The target was the DUF7455 domain-containing protein from an Actinomycetes bacterium.

Target sequence: MASTHTPESVTPAAPQLDATDRCDSCGAQAYVRVRVQSGELFFCAHHAAAVRDALQPTALEWHDESDRLRTEHGA

Starting nanobody, numbered sequentially along the chain: QVQLQESGGGLVQPGGSLRLSCAASGLESSFNVMSWYRQAPGKERELVATTFTSKDIIQYADSVKGRFTISRDNAKNTVSLQMNSLKPEDTAVYYCNLIELGYYDSDEYWGQGTQVTVSS

Predicted complex (target, then binder):
């Protein structure tokens, strides 16, 4: 049986980042997590964009939830 | 006004070593990302190594891992790149890059570059 589990269907896939995750540069809520061999960095959408070219090419993971700012803003 | 001054480039034999240095002056924020990039003739500029001030975070391109070591002196706002076991493919102009992370914005600065030539 190769069928997928029925998802809870109550919510979309839960965000991995929340208000307790803080930007390492400015302390605002982080929407991007960057995993590297030596650890993890967290950035707000603004500072993530500023550092993307310097970090993303060598990152082990670049997890970006900043779309939530556009879709969840005002709602 | 932020200024970056690179030094330490030169001509070296394959297997040799060089140490590059980049000193930043005029910084207004203690948060920054300093990186080394390189550009060989006819190729696009590529990231070599990166370090971030607020955490002990260091990253390398796969092509230089194990051969290059980035280090920084926060008191002098200086980053160094120790390049060992140099290969002809490492021949390039090496550029220091700094991204200064302000509370509301960010600014990016580039040095003028220093030539590294690895040749018999």
């Amino acid at each position: 049986m190769a069928s997928t589990h029925t998802p809870e269907s109550v919510t979309p896939a839960a965000p991995q980042l929340d208000a307790t995750d803080r930007c390492d540069s400015c302390g605002a809520q982080a929407y991007v997590r960057v995993r590297v061999q030596s650890g993890e960095l967290f950035f707000c959408a603004h500072h993530a964009a500023a550092v993307r070219d310097a970090l993303q090419p060598t990152a082990l993971e670049w997890h970006d939830e900043s779309d939530r700012l556009r879709t969840e803003h005002g709602a | 006004q932020v200024q970056l001054q690179e030094s330490g480039g030169g001509l070296v034999q394959p297997g040799g070593s060089l140490r590059l240095s980049c000193a930043a002056s005029g910084l207004e924020s203690s948060f920054n990302v300093m990186s080394w990039y390189r550009q060989a003739p006819g190729k696009e500029r590529e990231l070599v190594a990166t370090t971030f001030t607020s955490k002990d975070i260091i990253q390398y391109a796969d092509s230089v891992k194990g051969r290059f070591t980035i280090s920084r002196d926060n008191a002098k706002n200086t980053v160094s790149l120790q390049m060992n076991s140099l290969k002809p493919e490492d021949t390039a102009v090496y550029y220091c890059n700094l991204i200064e992370l302000g509370y509301y914005d960010s600014d990016e600065y580039w040095g003028q570059g220093t030539q590294v030539t690895v040749s018999s």

All structures and outcomes here came from a predictive model, not from measurement, and real binding may differ.

The first mutant, D56L, replaced an acidic CDR2 residue with a hydrophobic one. The old residue had no assignable contacts, because the starting nanobody could not be placed reliably on the target. The swap was predicted to make no real difference, and the placement stayed uncertain.

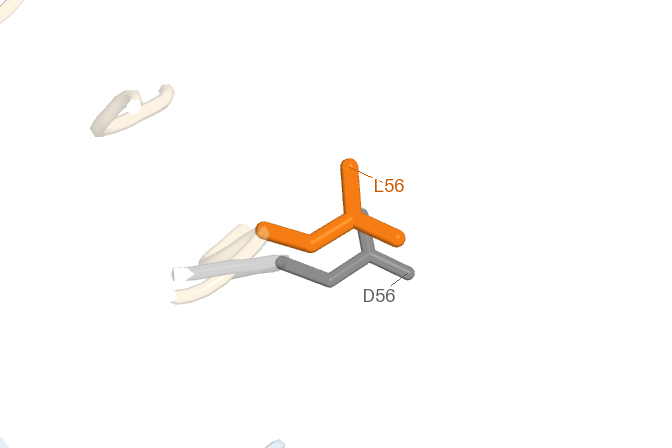
D56L, with no target residue near enough to draw; close-ups show old side chains in gray, new ones in orange and target residues in blue. In every panel, a dashed line is a polar contact in that particular model; the description keeps to bonds found in a majority of the models.

S54Y/I58Q/S106L altered two CDR2 positions and one in CDR3, all without known partners. This mutant was expected to be a weaker binder. It had no dependable pose either, so contacts could not explain the loss.

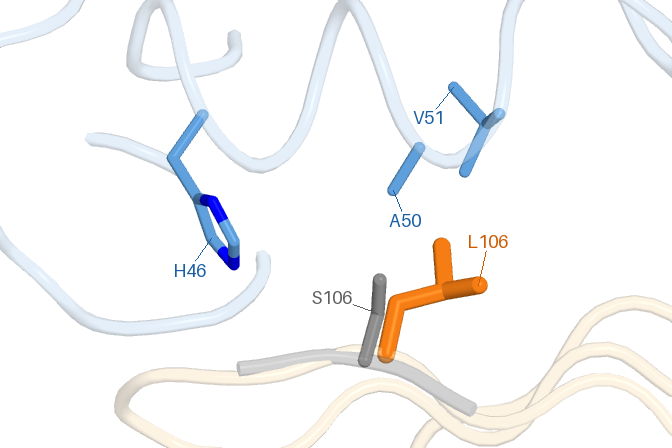
S106L with target H46, A50 and V51.

I99R put a long, positive side chain into CDR3, in place of an isoleucine whose contacts were undefined. Predicted binding was essentially unchanged. The pose remained unresolved, and the starting design stayed the incumbent, the best so far.

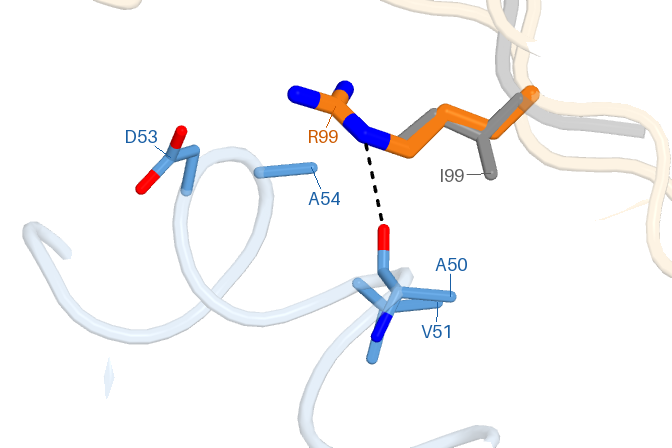
I99R with target A50, V51, D53 and A54.

L101Y/Y103G/D105Y redistributed aromatic bulk along CDR3, again at positions with no established contacts. Together the swaps were expected to hurt. No trustworthy complex emerged to show why.

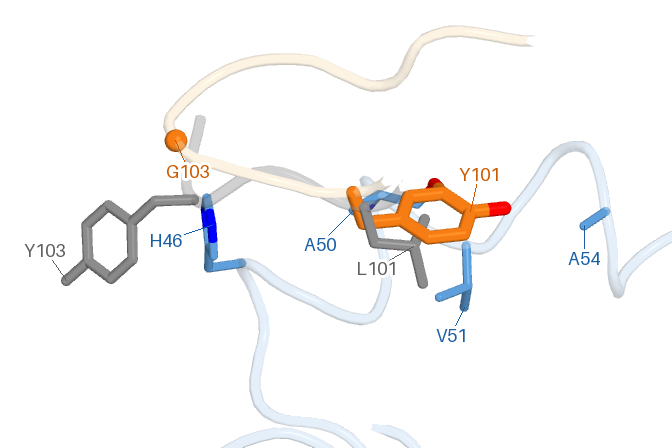
L101Y and Y103G with target H46, A50, V51 and A54.

F31V shrank a CDR1 phenylalanine, whose partners were also unknown. The swap was predicted to be advantageous, and this mutant became the incumbent. The nanobody now had a credible pose, with V31 resting against target S25. A compact side chain may have let CDR1 settle more easily beside that target loop.

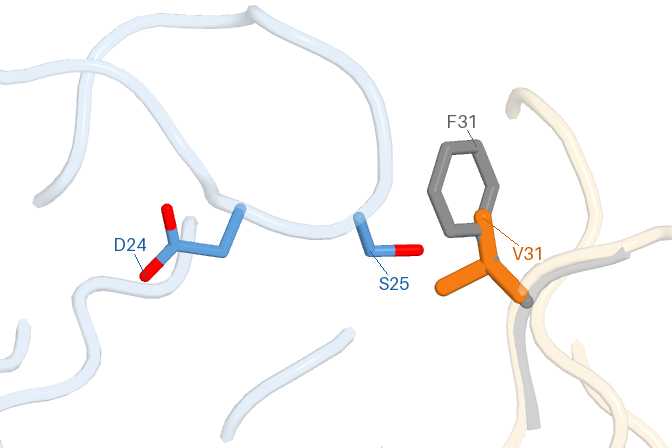
F31V with target D24 and S25.

F52V/Y104R/D105N came next. In CDR2, F52 lay against target D24, L41 and F43, while in CDR3, Y104 and D105 made backbone hydrogen bonds to target H46 and H47, respectively. The combination was predicted to be tolerated, with no gain to displace the incumbent. V52 only grazed target L41 and L55, R104 brushed H46 and H47, and N105 kept the bond to H47. A bond made through the backbone can survive a change of side chain, which probably explained its persistence.

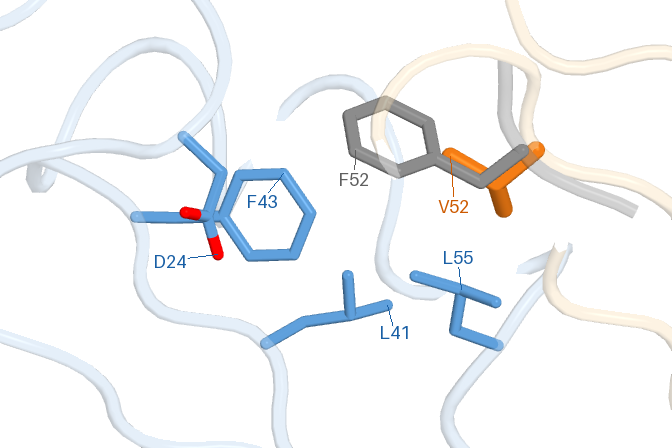
F52V with target D24, L41, F43 and L55.

T50R/F52N/K55R changed F52 again, along with two CDR2 neighbors. T50 sat against target A54 and hydrogen-bonded to its backbone. K55 lay along target D24 and L41, forming a salt bridge with D24 and a hydrogen bond to the E40 backbone. The mutant was expected to be a much weaker binder, and it no longer docked convincingly. Arginine may have been too large for the space beside A54, or asparagine too polar for L41 and F43, but neither was tested alone.

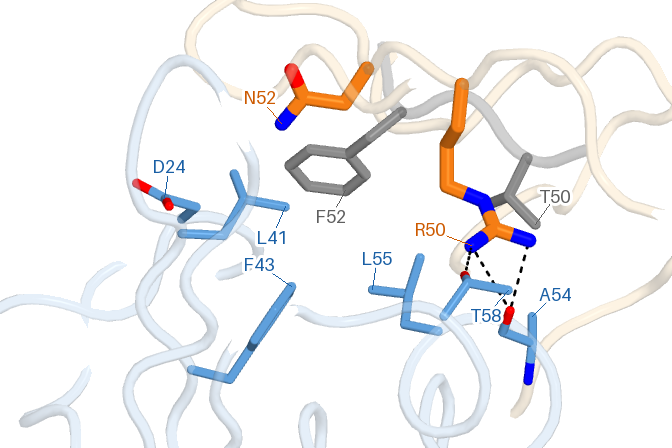
T50R and F52N with target D24, L41, F43, A54, L55 and T58.

Y103L replaced a CDR3 tyrosine that only skimmed target C26 and H47. The swap was predicted to be neutral and was not kept. L103 nestled against C26, suggesting that this spot accepted a smaller hydrophobic residue without rewarding it.

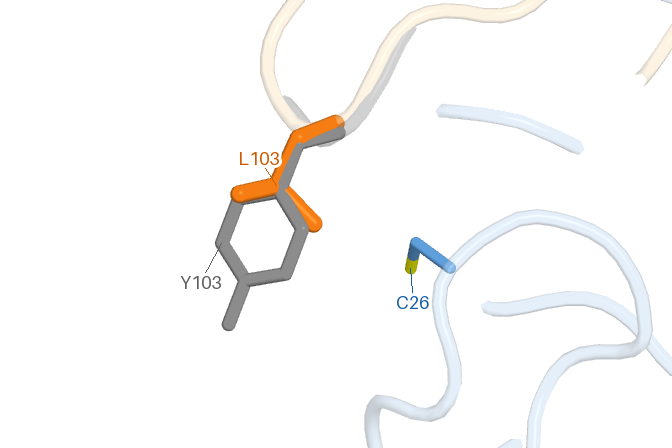
Y103L with target C26.

F52N/S54H/I58V returned to CDR2. Besides F52 and its contacts with target D24, L41 and F43, it changed S54, which lightly touched D24, and I58, whose backbone hydrogen-bonded to target S38. These swaps were predicted to be damaging, and the pose became unreliable. Both mutants carrying N52 had now lost ground, consistent with a need for nonpolar character there, although the accompanying swaps could have been responsible.

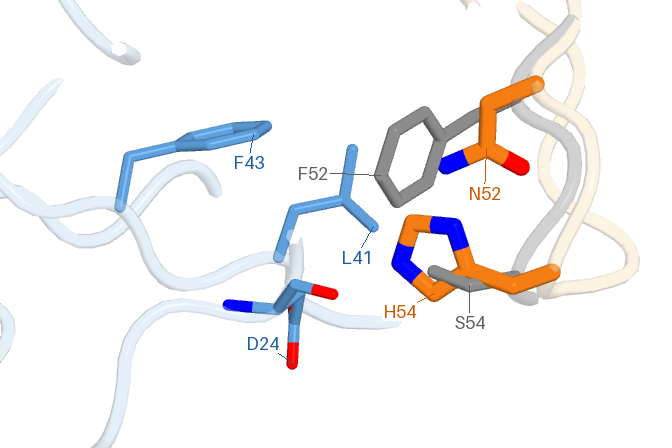
F52N and S54H with target D24, L41 and F43.

F52L/S54A/L101I altered the same F52 and S54, plus L101 in CDR3, which bridged target S25 in the loop and H47 and V51 in the helix. The set was expected to hurt badly, and the model could no longer settle on a placement. Since a mutant with valine at 52 had been tolerated, loss of that ring seemed an insufficient explanation. Isoleucine branches closer to the backbone than leucine and may have fitted poorly at 101.

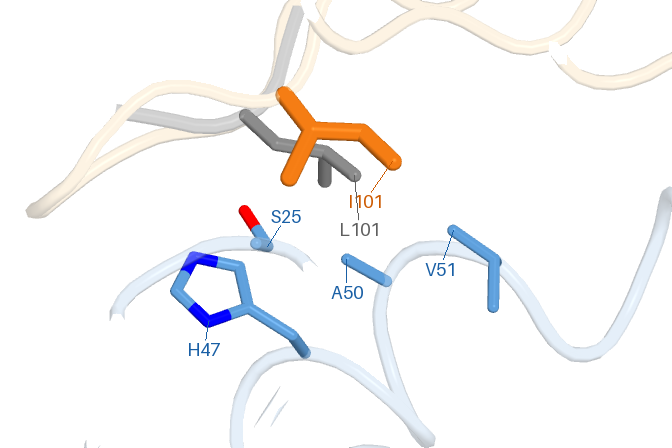
L101I with target S25, H47, A50 and V51.

I57V/G102F/Y104H spanned CDR2 and CDR3. I57 contacted target V36, G39 and L41, while G102 and Y104 made backbone hydrogen bonds to target H47 and H46, respectively. This mutant was expected to be a far stronger binder and became the incumbent. V57 retained only L41, F102 kept the bond to H47, and H104 just brushed H46 and H47. Elsewhere, binder S54 drew closer to target D24. These contacts did not explain so large a gain. Replacing a flexible glycine might have steadied CDR3, but no single swap could be credited.

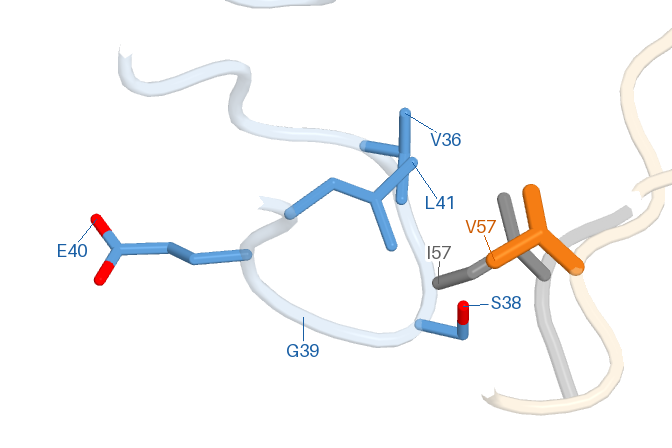
I57V with target V36, S38, G39, E40 and L41.

V31F/S54P/Y103M touched all three CDRs. V31 rested on target S25, S54 met target D24 and hydrogen-bonded to its backbone, and Y103 now leaned on target C26. The prediction was for a weaker binder. The restored F31 reached both D24 and S25, but P54 made no stable contact and M103 only skimmed C26 and H47. Binder V57 gained target V36, while binder T50 and I99 lost their packing against target A54 and A50. Proline lacks both a hydroxyl and a backbone NH, so it may have loosened the hold on D24, though either other swap could have contributed.

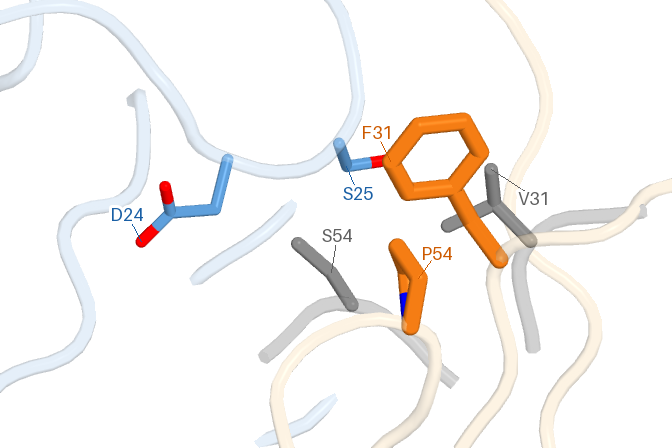
V31F and S54P with target D24 and S25.

S54F alone exchanged that serine, with its packing and hydrogen bond at target D24, for an aromatic ring. The swap was expected to help and was carried into a new incumbent. F54 lost the hydrogen bond but covered target D24, S25 and F43. Binder F52 gave up D24 and F43 and gained target L55, while binder Q59 gained packing and hydrogen bonding with target T58. Binder V33 lost target V51. The ring probably buried more surface than serine could, and the rearranged neighbors may have added to the benefit.

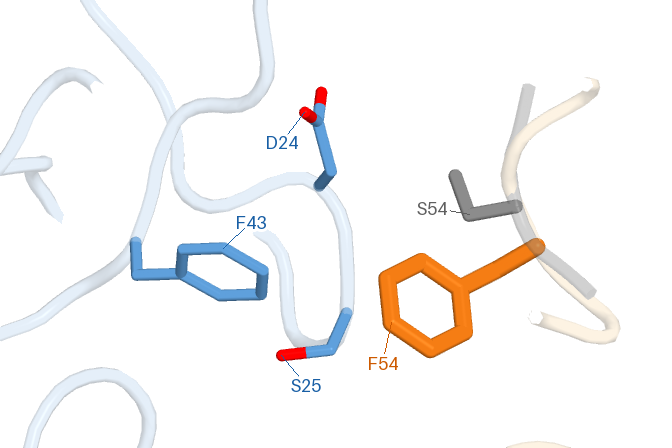
S54F with target D24, S25 and F43.

D105S removed a negative charge from the CDR3 residue whose backbone bonded to target H47. The model predicted no appreciable change, so the incumbent stood. S105 kept the bond, as asparagine had, suggesting that the charge mattered little.

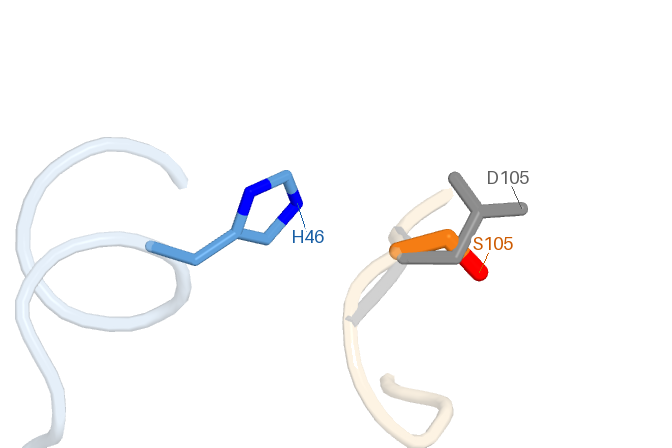
D105S with target H46.

F52Y/F54Y/K55L added hydroxyls to two CDR2 rings and removed a positive charge. F52 contacted target L41 and L55, F54 covered D24, S25 and F43, and K55 held D24, L41 and the E40 backbone. The combination was predicted to be severely damaging. Y52 lay against target D24, L41 and F43 and hydrogen-bonded to the D24 and S25 backbone and to S25 itself, while binder V33 regained target V51. However, Y54 scarcely reached D24, and L55 in the binder kept only target L41. The new hydrogen bonds apparently could not make up for losing the salt bridge, the E40 bond and the packing at 54.

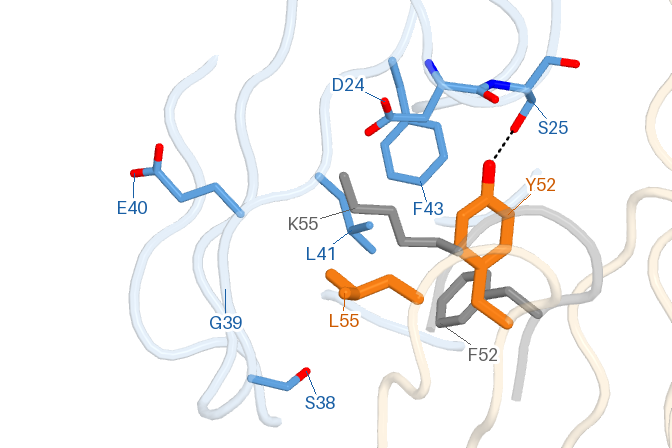
F52Y and K55L with target D24, S25, S38, G39, E40, L41 and F43.

T50D/F54L/L101I changed T50, which gripped target A54, F54, which covered target D24, S25 and F43, and L101, which spanned target S25, H47 and V51. A much weaker binder was expected, and no reliable pose remained. Aspartate is costly to bury and, unlike threonine, normally cannot donate a side-chain hydrogen bond to a backbone carbonyl. Leucine offered less surface than the ring, and I101 had appeared in an earlier large loss. Any of these could have been the cause.

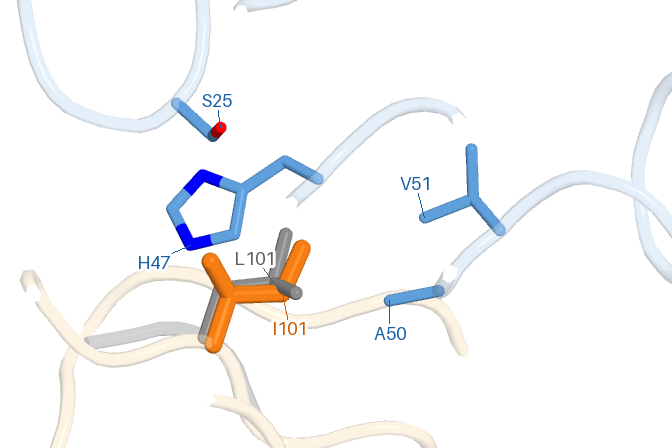
L101I with target S25, H47, A50 and V51.

The best design overall was therefore F31V/S54F/I57V/G102F/Y104H, which had a confidently modelled interface and was expected to be a far stronger binder than the starting nanobody.

Final sequence: QVQLQESGGGLVQPGGSLRLSCAASGLESSVNVMSWYRQAPGKERELVATTFTFKDVIQYADSVKGRFTISRDNAKNTVSLQMNSLKPEDTAVYYCNLIELFYHDSDEYWGQGTQVTVSS

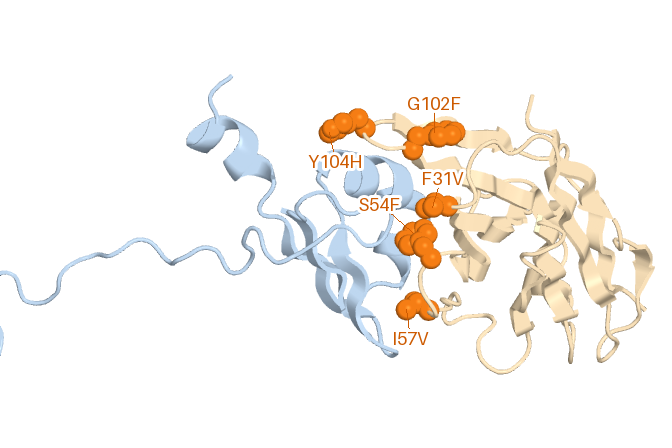
The final complex, with the target in pale blue, the binder in pale orange and side chains that differ from the start as orange spheres.

The predictions favored a binder that covered the target's D24–C26 loop, the strand bearing L41 and F43, and the adjoining helical surface. At the loop and strand, they favored a compact valine at binder position 31, phenylalanine at 54, nonpolar residues at 52 and 57, and lysine at 55 to pair with target D24. Along the helical surface, the favored design used binder T50 and framework L47 against target A54, Q59 at target T58, I99 at target A50, and L101 between target S25, H47 and V51. Binder positions 102 and 105 held target H47 through the backbone, and 103 and 105 allowed some choice of side chain. The changes to avoid, all seen only in combinations, were charged residues at 50, asparagine at 52, proline or tyrosine at 54, and replacement of K55 or L101.